# Shaping a nanobody against an Archaeoglobales GIY-YIG protein

The target, a GIY-YIG domain-containing protein from Archaeoglobales: MVKGRSYILVLKLDRESIVEVGALGKIVFKPGYYLYVGSAKVGVSRICRHFRREKKLKWHIDYLSVVAEPLHAYLFHREECDVAAMLAERFECIPRFGCSDCLCRSHLFYSAKLPTFHAPILRPEDCR

The starting nanobody (VHH): EVQLVESGGGLVQAGGSLRLSCVASGITYDLFFMAWYRQPPGNERDWVATIINGRTYYADSVKGRFTVSRDNAKNTLYLQMNSLEPEDTATYYCWDFDNVIWGQGTLVTVSS

A model of the two together, with the target as the first chain:
């Protein structure tokens, strides 16, 4: 059954950073790549927001993207939590990140190397 | 209501070519993000190719053999498939990301 629209946003963090992520408190982020799972229920424009540097800090991912560079996103015709479960099979998670309204353990994952996925890709240049 | 109708599938020998069409109807020309997927017998739908705002992207297994294009005047998405292999046998679907809609699919069978 195909429901929902979701994405994996890939971010690169060049240096270890301590980031205060709302109620989660201070989290130490090691250098590498981060995989954020989000919902695209309003379409591609939601994803394109992440590529712009000027934005309000509203969601957990907004705090991380102050220090980490968003590279691109992979798009899925699956529910957000199904994509998060897929990532949990391959990658270490940052617990409780981005999942206040679901039973998932996390929507943010870590990889030391740039991951790739067999899925449609959206790059910053596609947002114009 | 947006509807997608795929056509152009059929039986073809390995090494052959086919051109698939996906005709969109409804409130549709700003089909910003469209993709081709395929579903091999007994398997899940698998991504093949994407067109976003004029840029094209391909799965590794089809890169160099398949070309996606769009005719805006006809609201039609195309998939040109060359050098077909038996592993390309599948039902092919087009998909519109922003309207979250699939077509009914068109069957491609590649015989050796």

The site has two neighboring parts. The target's C-terminal stretch, H118 to R128, meets the binder's CDR2 and framework. A patch around target R5, A40, G43, V44, L75 and H77 meets CDR3, while CDR1 reaches both parts.

All structures and effects here are computed predictions rather than measurements. Numbering is sequential along each chain and follows no antibody scheme. Each candidate is made from, and compared with, the baseline: the best design so far.

## CDR2 and the target's C-terminus

Is N53V a neutral change as far as binding goes? No, it is predicted to be very detrimental. Binder N53 hydrogen-bonds to the backbone of target R128, which a valine side chain cannot do. Losing that bond may contribute, but the candidate cannot be placed reliably on the target, so its contacts are unknown. N53 stays.

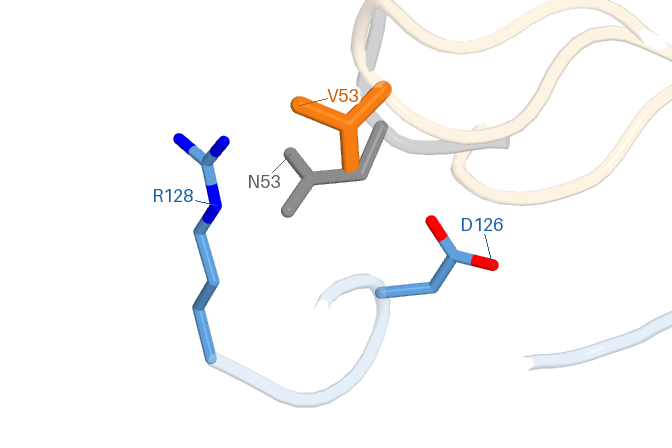
N53V beside target D126 and R128, with the old side chain gray, the new one orange and target residues blue. Only one of the repeated predictions is pictured each time, with dashes for its possible hydrogen bonds; the text follows the consensus of the predictions, so the two can differ.

Is R55Q something I'd regret ordering? Probably; predicted binding gets far worse. Binder R55 lies against target E125 and forms a salt bridge with D126. With glutamine, no dependable binding arrangement emerges, which suggests that this acidic spot needs a positive partner. The baseline keeps R55.

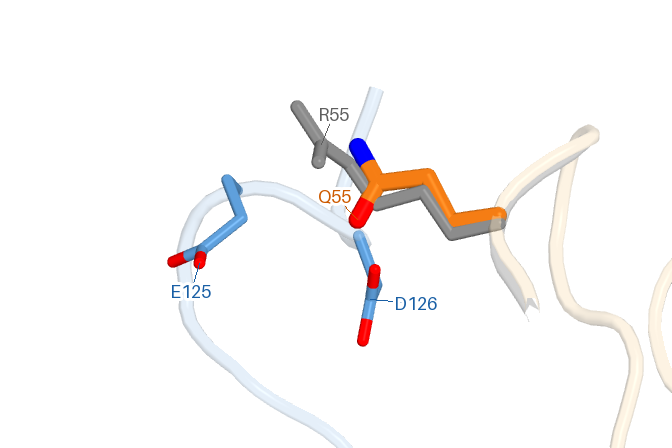
R55Q with target E125 and D126.

## CDR3 and the V44 patch

What does F97L/D98Q do to affinity? It sharply reduces predicted affinity and is dropped. Binder F97 nestles among target R5, A40, G43, V44 and L75, while binder D98 hydrogen-bonds to the V44 backbone. Both also make backbone hydrogen bonds to R5. The changed complex is too uncertain to interpret, and neither change can be blamed alone.

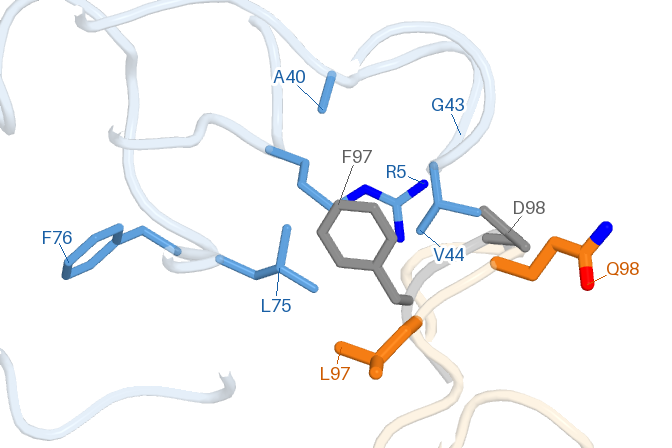
F97L/D98Q among target R5, A40, G43, V44, L75 and F76.

## CDR2 beside I121

In what direction, if any, would Y57Q move binding? Upward, by prediction, so Q57 enters the baseline. Tyrosine rests on target I121, R123 and D126 and hydrogen-bonds to D126. Glutamine keeps the I121 contact and bonds to its backbone instead. A slim, flexible amide may suit this loop better than a ring.

Elsewhere, binder F32 shifts from target V44 to R128, binder F33 leaves P120, and binder D46 loses its hydrogen bond to H118.

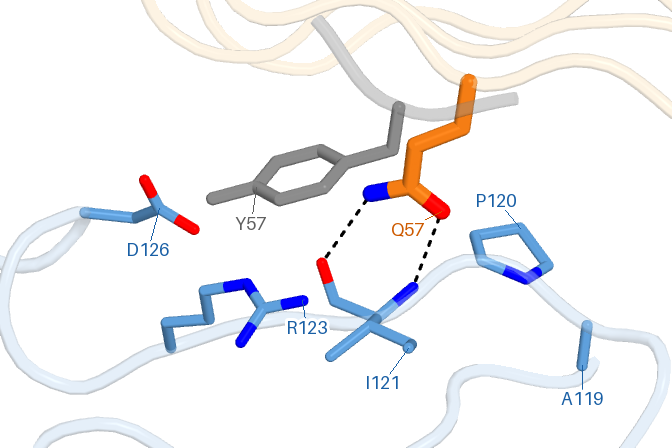
Y57Q with target A119, P120, I121, R123 and D126.

## CDR1 and CDR3 around V44 and R5

Is D98N neutral for binding? No, it is predicted to be beneficial and is carried forward. In this baseline, binder D98 only grazes target V42, G43 and V44. Asparagine just brushes V44, and binder F32 loses its contact with R128. These contacts do not explain the gain, though removing a charge beside a nonpolar patch might help.

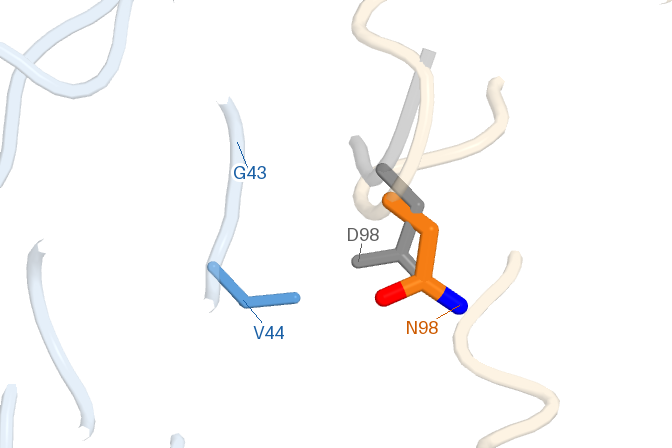
D98N beside target G43 and V44.

Would I regret ordering L31K? Not really; predicted binding is about the same. In CDR1, L31 skims target V44 and D126, whereas lysine finds no lasting partner, and binder F33 slips off target L75. Position 31 seems peripheral enough to tolerate a charge, but the baseline keeps leucine.

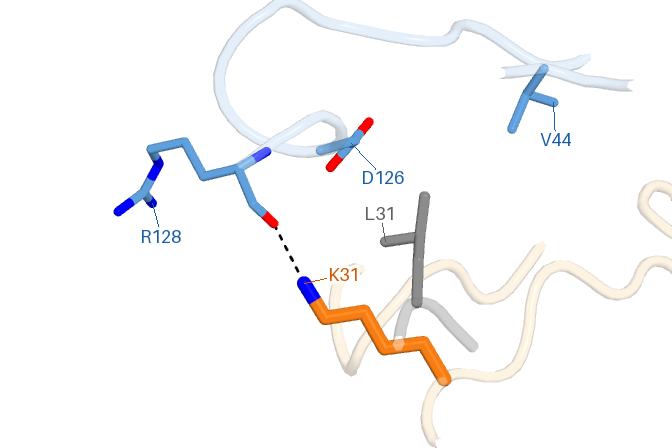
L31K with target V44, D126 and R128.

Please excuse the basic question, but what does W95Q do to affinity? It leaves computed affinity essentially alone, so W95 remains. Here the CDR3 tryptophan has only a glancing contact with target R5. Glutamine settles against target H77, which also gains a hydrogen bond from binder Y37 and contact with F97, while binder T50 leaves P120. The gains and loss may cancel.

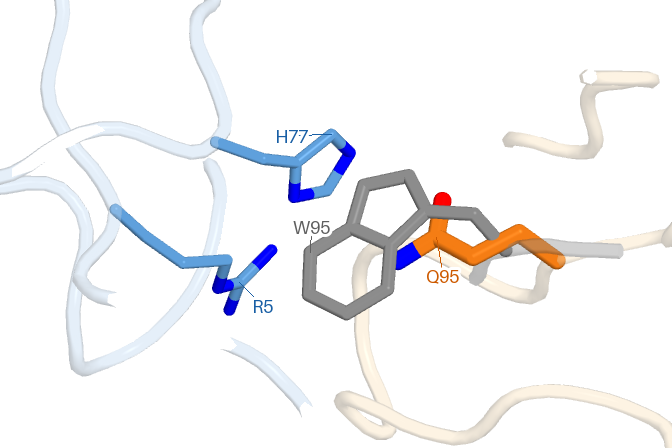
W95Q with target R5 and H77.

Which way, if any, would V100G move binding? Upward in the prediction, and G100 joins the baseline. Binder V100 presses on target R5, which glycine hardly reaches. However, binder F33, W95 and F97 gain contact with target P120, H77 and G43, respectively. Removing the side chain may give CDR3 the room or flexibility to seat its other residues better.

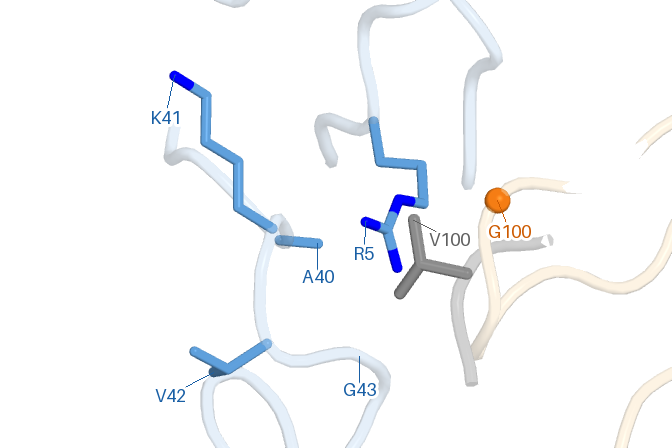
V100G with target R5, A40, K41, V42 and G43.

## CDR2 and CDR3 across both parts of the site

Is I52Y a neutral change? No, it is expected to weaken binding and is set aside. Both side chains lie against target L122 and D126. Binder R55 moves away from the like charge of target R123, and binder W102 loses contact with target V2. The contacts offer no clear cause, although tyrosine may be too bulky for this part of CDR2.

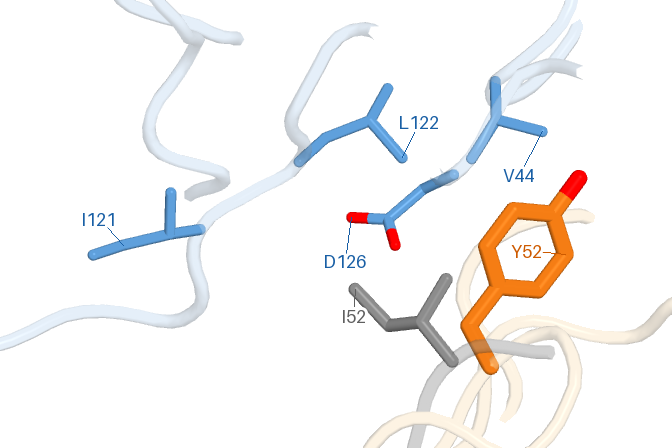
I52Y with target V44, I121, L122 and D126.

Is F97T an order I'd regret? Probably; modelled binding gets worse, so F97 stays. In this baseline, phenylalanine touches target R5, A40, G43, V44, I47 and L75. Threonine only brushes R5, V44 and L75 and loses the backbone hydrogen bond to R5, while binder F33 leaves P120. A small, polar side chain seems a poor match for this largely nonpolar hollow.

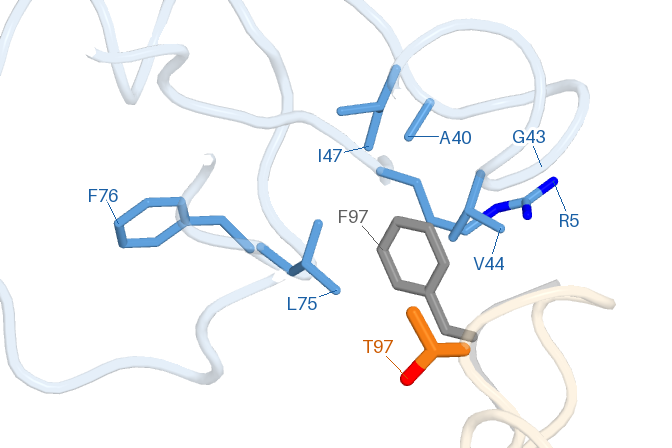
F97T among target R5, A40, G43, V44, I47, L75 and F76.

What happens to affinity with R55H/N98R? It is predicted to fall, and neither change is kept. Binder R55, despite lying against positive target R123, forms a salt bridge with D126 and a hydrogen bond to the I121 backbone. The shorter, mostly neutral histidine loses both bonds.

At binder position 98, arginine keeps the backbone bond to target R5 but loses asparagine's bond to the V44 backbone. Binder F97 also leaves G43 and V44, and F33 trades P120 for L122. Either change, or both, could be responsible.

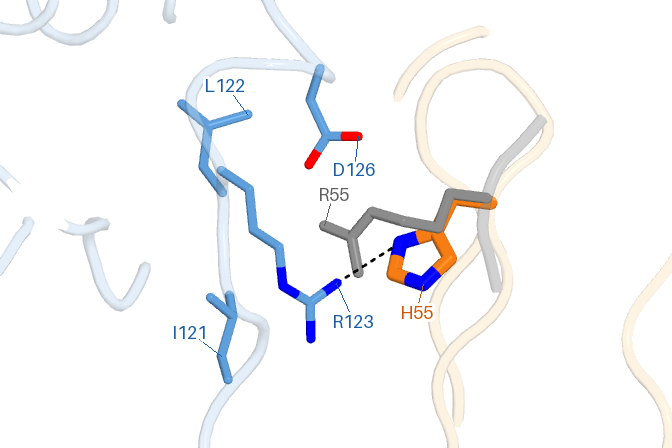
R55H with target I121, L122, R123 and D126.

In what direction, if any, would F97I move binding? Neither; predicted binding stays roughly put, and the baseline retains F97. Of phenylalanine's target contacts, isoleucine keeps only L75. Binder F33 also leaves L75 and P120, and W102 leaves V2.

Meanwhile, binder N53 and Q57 gain hydrogen bonds to the backbones of target D126 and A119, respectively, which may compensate. The contrast with threonine suggests that nonpolar character matters more here than a ring.

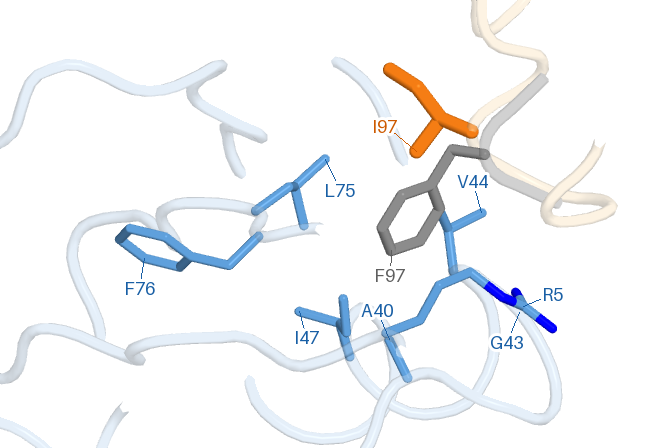
F97I among target R5, A40, G43, V44, I47, L75 and F76.

Is Q57Y neutral as far as binding goes? No, the predicted effect is detrimental, so Q57 remains. Tyrosine recovers its contacts with target R123 and D126, including the D126 hydrogen bond, but gives up the bond to the I121 backbone. Binder R55 moves away from R123's charge, and W102 leaves V2. Glutamine is thus preferred in two different backgrounds, plausibly because of that backbone bond.

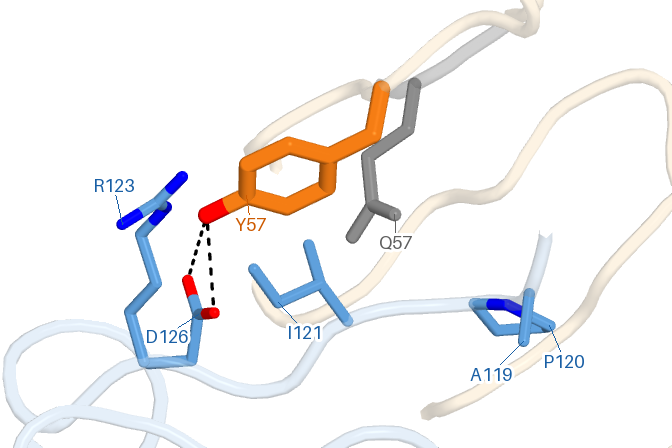
Q57Y with target A119, P120, I121, R123 and D126.

Would I be sorry to have ordered F97H? Probably; computed binding weakens, and the change is discarded. Histidine keeps the backbone bond to target R5 and still meets G43 and V44, but no longer rests against R5, A40, I47 or L75. Binder Y37 gains a hydrogen bond to H77, while D46 and W47 lose theirs to H118 and F33 leaves P120. As with threonine, polarity may be the drawback.

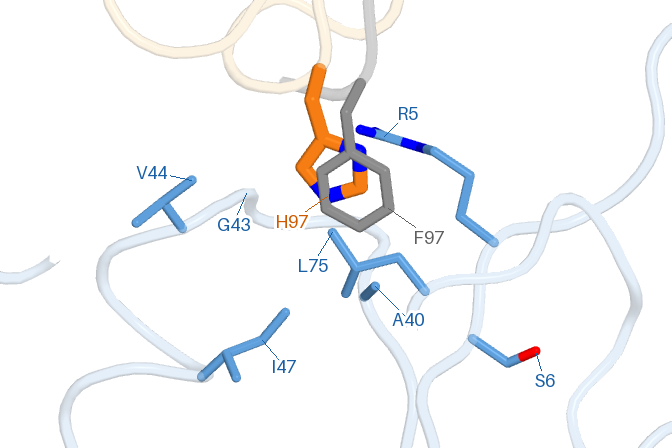
F97H among target R5, S6, A40, G43, V44, I47 and L75.

## CDR1 and CDR2 around D126

What does F32Y/I52V do to affinity? It raises predicted affinity, and both changes enter the baseline. Binder F32 only grazes target V44 and D126. Tyrosine lies against V44 and R128 and hydrogen-bonds to the D126 backbone, presumably through its added hydroxyl.

The smaller V52 keeps contact with target D126 but gives up L122, which binder F33 now reaches. Binder Q57 adds a bond to the A119 backbone. Valine may make room for its neighbors, but neither change is tested alone, so the credit belongs to the pair.

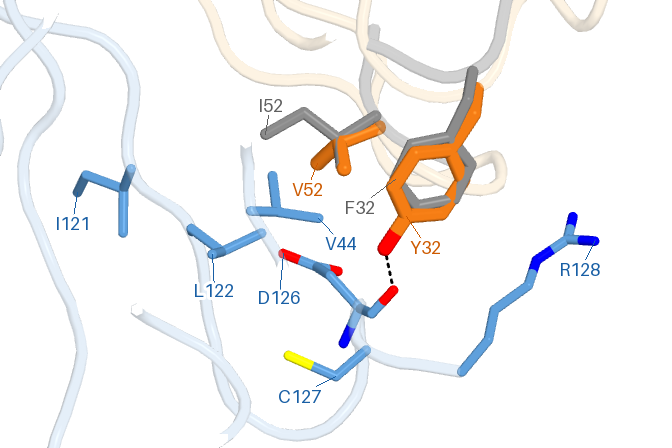
F32Y/I52V with target V44, I121, L122, D126, C127 and R128.

## The base of CDR3

Which way, if any, does I101M move binding? Predicted binding stays about where it is, and I101 is retained. Neither side chain makes a persistent contact with the target, which probably explains why this nonpolar swap matters so little.

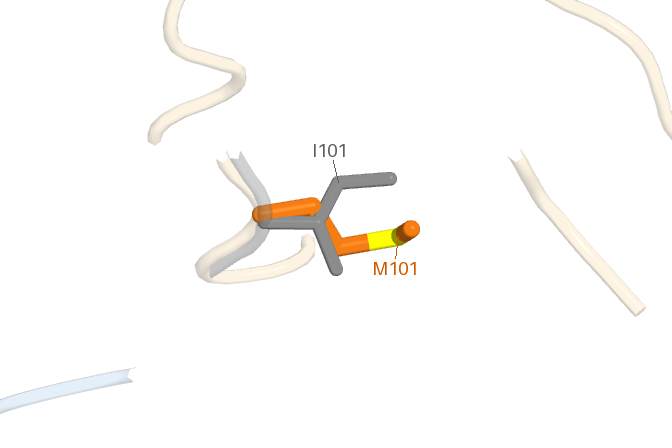
I101M, with no target residue near enough to be drawn.

## The whole interface

The best design carries F32Y/I52V/Y57Q/D98N/V100G. It is predicted to bind far better than the starting nanobody, and its interface is modelled with confidence.

Its sequence: EVQLVESGGGLVQAGGSLRLSCVASGITYDLYFMAWYRQPPGNERDWVATIVNGRTQYADSVKGRFTVSRDNAKNTLYLQMNSLEPEDTATYYCWDFNNGIWGQGTLVTVSS

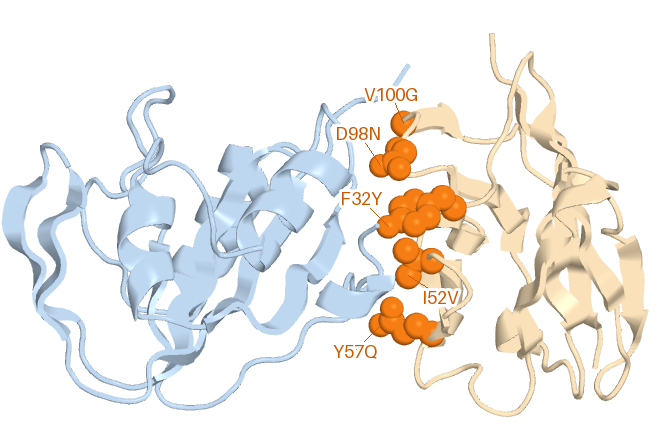
The final complex, with the target pale blue, the binder pale orange and side chains that differ from the start as orange spheres.

Along the target's C-terminal stretch, the predictions favor side chains that hydrogen-bond to its backbone: binder Q57 at A119 and I121, and R55 at I121, with its positive charge also pairing with D126. They favor Y32 together with a small, nonpolar V52, and retaining N53, although it has no steady contact in the final complex.

At the target's R5 and V44 patch, they favor a sizable hydrophobic residue at binder position 97 (phenylalanine or isoleucine), neutral asparagine at 98 and glycine at 100. Binder F33, Y37, D46, W47, T50 and W102 also carry the interface, though their preferences are untested. Positions 31, 95 and 101 each tolerate the one change tried.

The predictions argue against valine at 53, glutamine at 55, tyrosine at 52 or 57, and polar threonine or histidine at 97, as well as the pairs F97L/D98Q and R55H/N98R.